Biochemist: The target is a Transposase Tn5 dimerisation domain-containing protein from Burkholderiales.

Target sequence: MSRQSVLTDGSTLLFFDPDEIQAAYLLRKKTPPDKPRLNDVLRQVACIGGFLARKSDGEPGVKTIWLGLKDVHVAVETIRTLREIGALKSCV

Starting minibinder sequence: QTRLERQFEFFKSMMRRSKRLPRVADEIISAVEKALKAAEGSPAKQYDVRHLMLAVLAQLLTPPDSETDEEVLESVEEIAEGLLQ

Computed backbone of the complex, before any changes:
Amino acid sequence: MSRQSVLTDGSTLLFFDPDEIQAAYLLRKKTPPDKPRLNDVLRQVACIGGFLARKSDGEPGVKTIWLGLKDVHVAVETIRTLREIGALKSCV
Amino acid sequence: QTRLERQFEFFKSMMRRSKRLPRVADEIISAVEKALKAAEGSPAKQYDVRHLMLAVLAQLLTPPDSETDEEVLESVEEIAEGLLQ
């Protein structure tokens, strides 16, 4: 049972900045919850990778999630760049 | 105590406590550790190592029959070796 309790708010911010969380939920066309747990964000990332994997050979698991994270990374870097140059407000 | 270092300590803790990948946990940890060492001085590679850790952590949450322990290890080693380049 303990896996869920270990993946609490503290571990979320250890791995994800707020704009990374926003990007993951943006790609899922959803609003992030107020205090998303690490598990909640990882489920969105897995869906991003799994949803896109349907157009591939359908190899689920680590590589699929890895591909989903690369998509999130691109979205995050784009958002961060736009904010740094003043082309975007800090919200979606 | 860098953020990446704290991320790796959390990752090791989860891998060792999880019942999902018991036969390959130490081997996966070793592969990630080698990639972390190779990523020194490279923010891009450090980002990629953070992403490999997250991919494995997400696997701990996936239904048991998505991949076998050996398949997960093989995928991790393949990705980690790519980061060593």

Structural biologist: Every structure and binding outcome we discuss is a computational prediction, not a measurement.

Biochemist: Does changing Tyr47 to Arg, in the binder's third helix, hurt binding?

Structural biologist: No, it is predicted to help, and this mutant becomes the working design. Both side chains rest against target His73, but arginine gives up a hydrogen bond to target Glu20, so the contacts don't explain the gain.

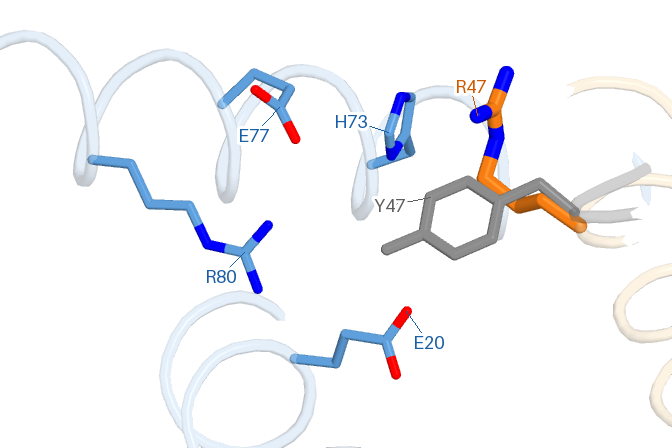
Tyr47 to Arg, with the old side chain gray, the new one orange, and target Glu20, His73, Glu77 and Arg80 blue. In every panel, a dashed line is a polar contact in that particular model; only those that persist from model to model count as bonds in the text.

Biochemist: Any binding penalty from Leu54 to Phe, in the same helix?

Structural biologist: Yes, a predicted penalty, so leucine stays. It nestles among target Phe15, Phe16, Leu42 and Leu69. Phenylalanine misses Leu42, and binder Leu61 loses target Leu7. The rigid ring probably fits this hydrophobic pocket less well.

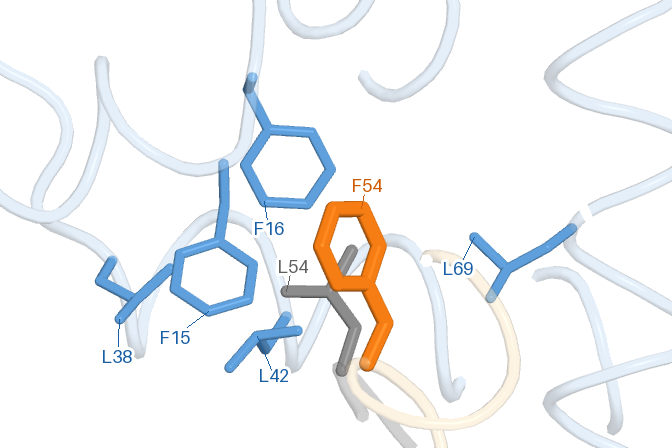
Leu54 to Phe, with target Phe15, Phe16, Leu42 and Leu69.

Biochemist: With Thr62 to Leu, in the loop after that helix, would the binder lose grip?

Structural biologist: No, its modelled grip tightens, and the mutation is kept. Threonine only grazes target Asn39, whereas leucine lies against target Asn39, Leu42 and Arg43, and binder Leu61 gains target Leu38. The larger nonpolar side chain seems to cover this patch better.

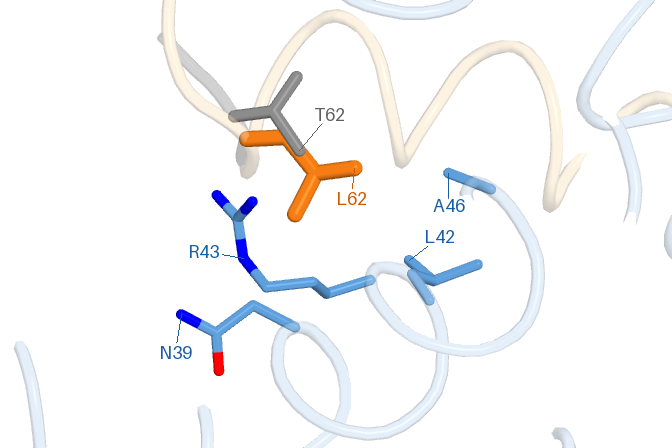
Thr62 to Leu, with target Asn39, Leu42 and Arg43.

Biochemist: Does Arg47 to Thr hurt binding?

Structural biologist: No, predicted binding is essentially unchanged, and arginine stays. Threonine hardly reaches target His73, though binder His51 picks up that contact. A positive charge at binder position 47 appears unnecessary.

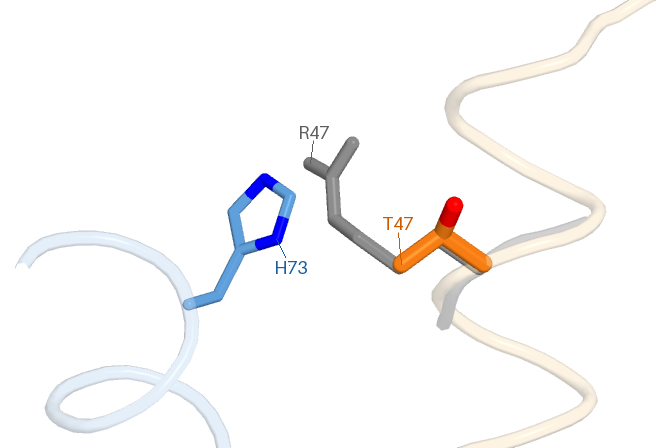
Arg47 to Thr, with target His73.

Biochemist: Any penalty from Ser75 to Ala, in the fourth helix?

Structural biologist: None predicted, and no bonus either, so serine remains. Alanine keeps the contact with target Val62 and drops the one with target Lys63, which apparently matters little.

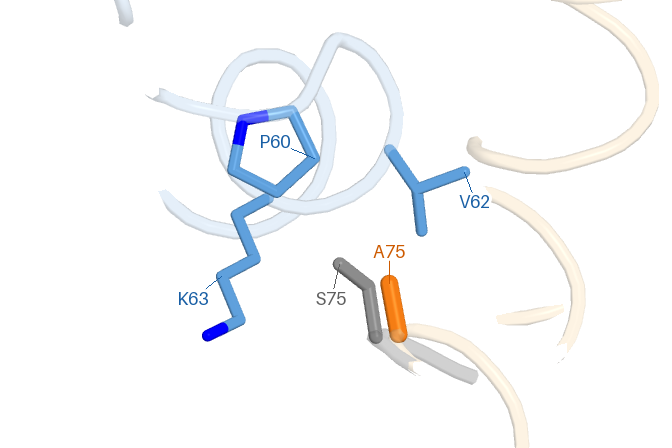
Ser75 to Ala, with target Val62 and Lys63.

Biochemist: Would Phe10 to Leu, in the first helix, loosen the grip?

Structural biologist: No, the computed grip stays about the same, and we keep phenylalanine. Either residue touches target Ser11, Leu14 and Phe15, while contacts elsewhere come and go. Nonpolar bulk seems sufficient here, even without a ring.

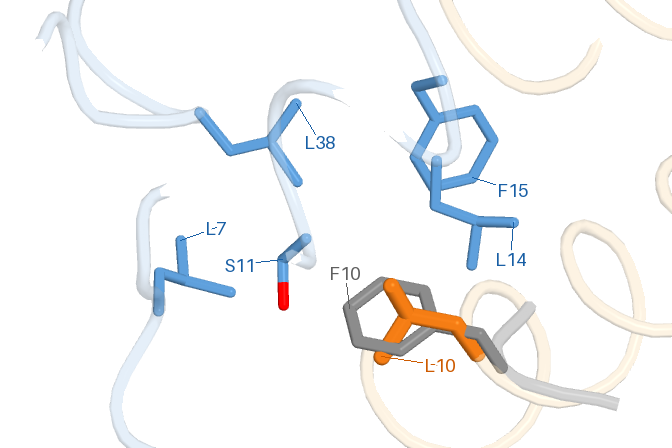
Phe10 to Leu, with target Ser11, Leu14 and Phe15.

Biochemist: Does Asp48 to Glu, in the third helix, hurt?

Structural biologist: No, binding is expected to be much the same, so aspartate stays. Both acids lean on target Trp66 and form a salt bridge with target Lys70, despite their different lengths.

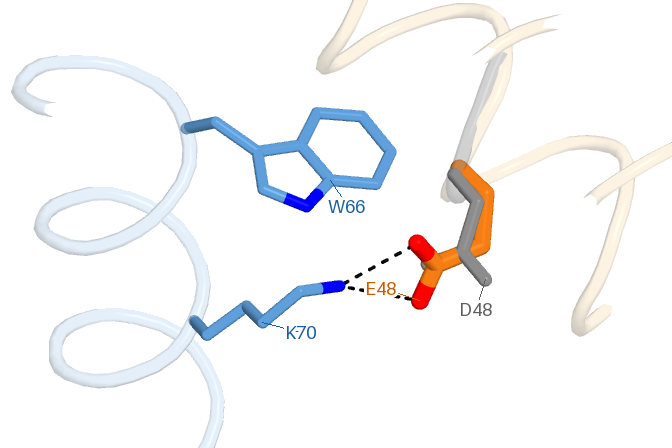
Asp48 to Glu, with target Trp66 and Lys70.

Biochemist: Is there a penalty for Asp48 to Val?

Structural biologist: Neither penalty nor bonus is predicted, and aspartate again remains. Valine loses the bridge to target Lys70 and only brushes target Trp66. That bridge may be worth little, as is common when water competes for the charges.

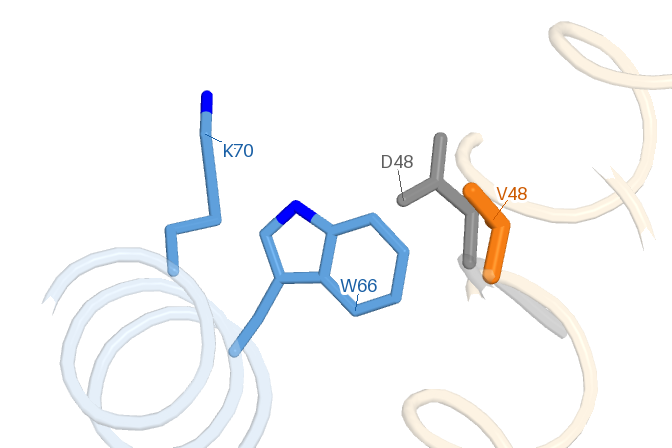
Asp48 to Val, with target Trp66 and Lys70.

Biochemist: If we made Ala58 to Phe, later in that helix, would the binder lose grip?

Structural biologist: Yes, its grip is predicted to loosen, so alanine stays. Alanine tucks against target Leu42 and Ile65. The ring also reaches target Arg43 and Ala46, but binder Leu62 loses target Asn39 and Leu42, and binder Leu61 trades target Leu38 for Asn39. The added bulk probably displaces its neighbours.

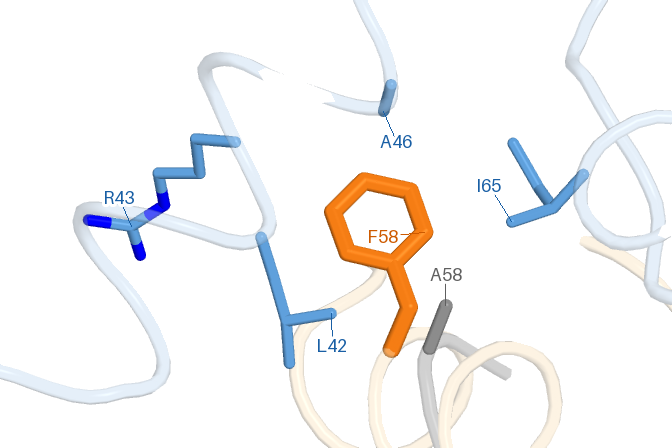
Ala58 to Phe, with target Leu42, Arg43, Ala46 and Ile65.

Biochemist: Does Leu54 to Phe hurt now that the working design carries Leu62?

Structural biologist: Yes, predicted binding suffers greatly, and Leu54 is retained. The ring again misses target Leu42. This time binder Leu62 also loses target Asn39 and Leu42, and binder Ser75 loses target Lys63. Disturbing the loop's packing may account for the heavier cost.

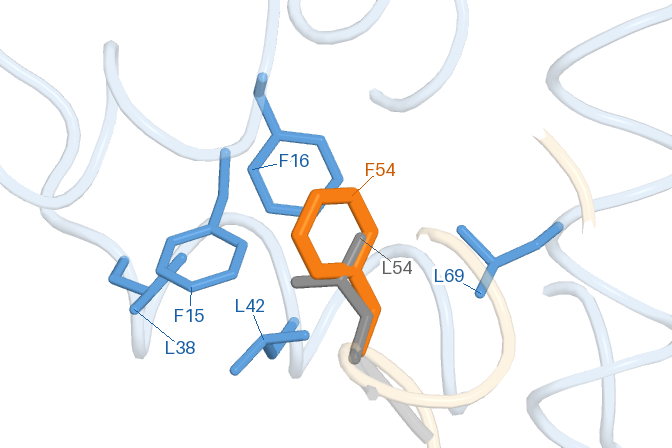
Leu54 to Phe, with target Phe15, Phe16, Leu42 and Leu69.

Biochemist: Any penalty from Ile79 to Tyr, in the fourth helix?

Structural biologist: Yes, a computed penalty, so we keep isoleucine. Tyrosine still meets target Trp66, but binder Gln59 and Glu67 leave target Gly61, and binder Asp48 loses its salt bridge. Since that bridge seems dispensable, a broader shift to accommodate the ring is the likelier cause.

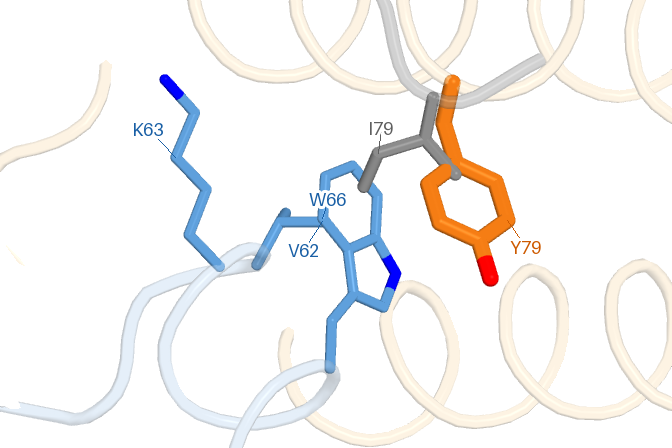
Ile79 to Tyr, with target Val62, Lys63 and Trp66.

Biochemist: Would the Leu62 to His mutant lose grip?

Structural biologist: Yes, its modelled grip loosens, so leucine stays. Histidine touches target Ala46 in place of Asn39, Leu42 and Arg43, and other contacts rearrange. Like threonine, it is more polar than leucine and seems to cover this patch poorly.

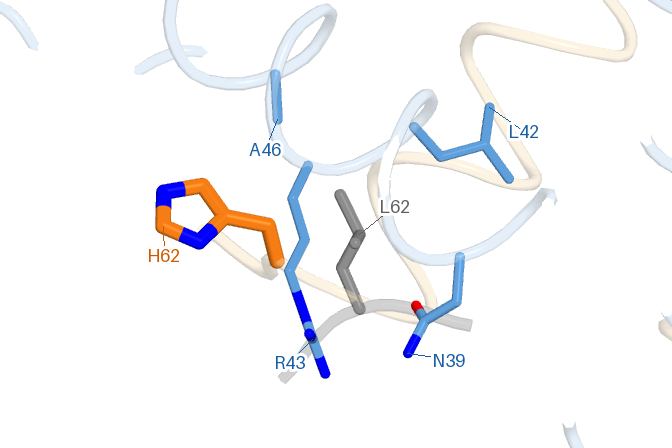
Leu62 to His, with target Asn39, Leu42, Arg43 and Ala46.

Biochemist: Does Gln59 to Asn, in the third helix, hurt binding?

Structural biologist: No, the prediction is essentially unchanged, and glutamine remains. It lies against target Gly61 and Val62, while the shorter asparagine just skims Val62. Those contacts appear to contribute little.

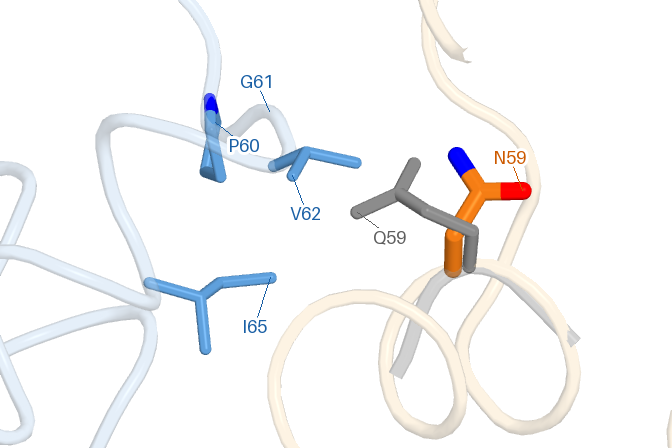
Gln59 to Asn, with target Gly61 and Val62.

Biochemist: Any cost to Leu52 to Val, in the same helix?

Structural biologist: None expected, and no benefit, so leucine stays. Valine sits against target Trp66, which leucine scarcely reaches, but the closer contact brings no evident advantage.

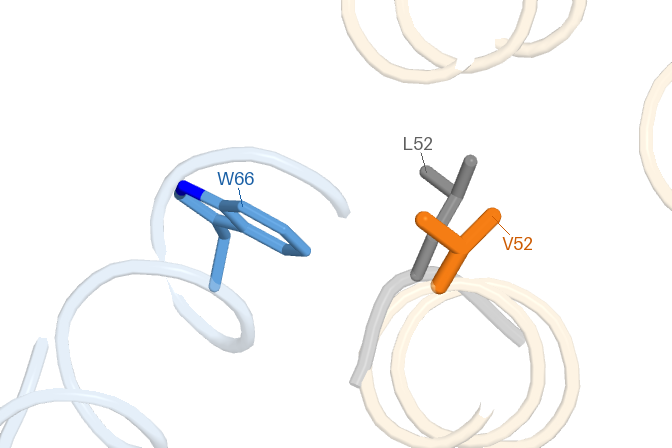
Leu52 to Val, with target Trp66.

Biochemist: Would Asp65 to Ser, in the loop before the fourth helix, weaken the grip?

Structural biologist: No, the predicted grip tightens, and serine joins the working design. Aspartate only brushes target Pro60 and Gly61, whereas serine settles against target Glu59. Removing a negative charge near that glutamate plausibly helps, even though binder Leu62 loses target Asn39 and binder Arg47 comes near the like charge of target Lys70.

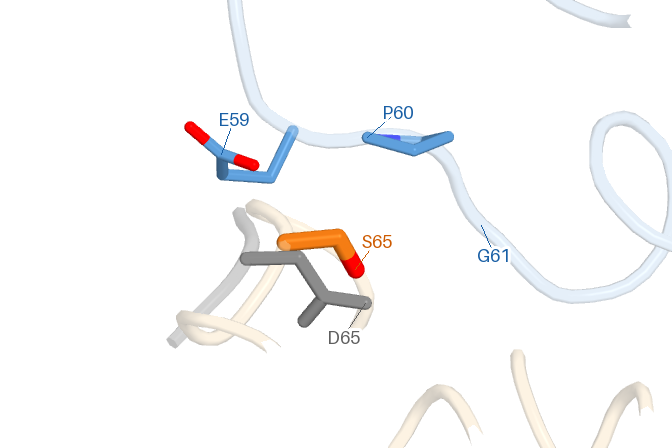
Asp65 to Ser, with target Glu59, Pro60 and Gly61.

Biochemist: Does His51 to Leu, in the third helix, hurt?

Structural biologist: Yes, it hurts predicted binding, so histidine stays. Both residues contact target Trp66 and Leu69, but histidine hydrogen-bonds to target Lys70, which leucine can only rest against. Losing that polar partner is the likely cost.

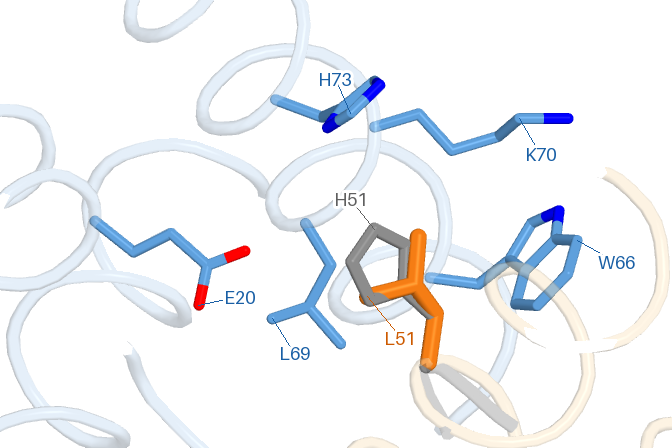
His51 to Leu, with target Trp66, Leu69 and Lys70.

Biochemist: Any penalty from Arg50 to Lys, next door?

Structural biologist: None computed, and no bonus, so arginine remains. Lysine preserves the salt bridge to target Glu20 but gives up both the packing and the backbone hydrogen bond with target Phe15. The positive charge may be enough.

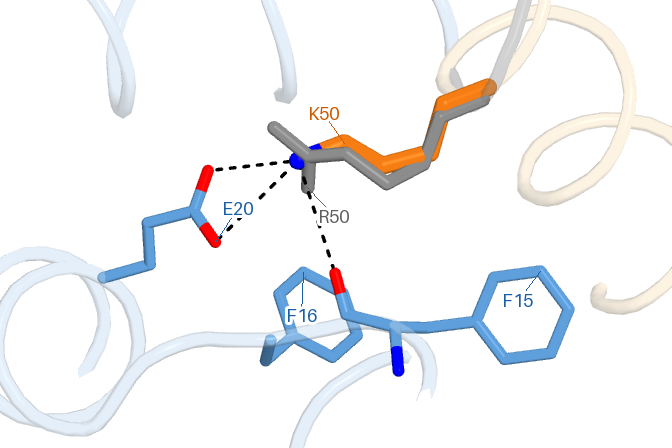
Arg50 to Lys, with target Phe15, Phe16 and Glu20.

Biochemist: Which design comes out best overall?

Structural biologist: The one combining Tyr47 to Arg, Thr62 to Leu and Asp65 to Ser. It is predicted to bind far better than the start, with a confidently modelled interface.

Its sequence is: QTRLERQFEFFKSMMRRSKRLPRVADEIISAVEKALKAAEGSPAKQRDVRHLMLAVLAQLLLPPSSETDEEVLESVEEIAEGLLQ

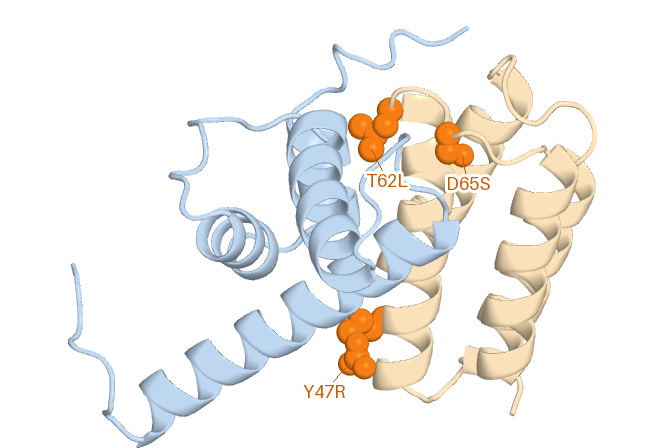
The whole final complex, with the target pale blue, the binder pale orange, and side chains that differ from the start as orange spheres.

Biochemist: What does this target want from a binder?

Structural biologist: The predictions favor a closely fitted third helix: leucine at binder position 54 in the hydrophobic pocket, a small residue at 58, and histidine at 51 to hydrogen-bond with target Lys70. In the following loop, they favor leucine at 62 against target Leu42 and Arg43, and a small neutral residue at 65 beside target Glu59. Arginine or threonine is preferred to tyrosine at 47.

On the flanks, binder Arg3 and Gln7 hydrogen-bond to the target backbone at Leu14, and binder Glu78 pairs with target Lys63, though no mutant tests them. Binder position 10 accepts phenylalanine or leucine, 50 accepts arginine or lysine, and 48, 52, 59 and 75 tolerate the mutations tried.

The predictions argue against aromatic bulk at binder positions 54, 58 and 79, leucine at 51, threonine or histidine at 62, and aspartate at 65. They favor filling an open patch, provided the neighbouring side chains keep their own packing.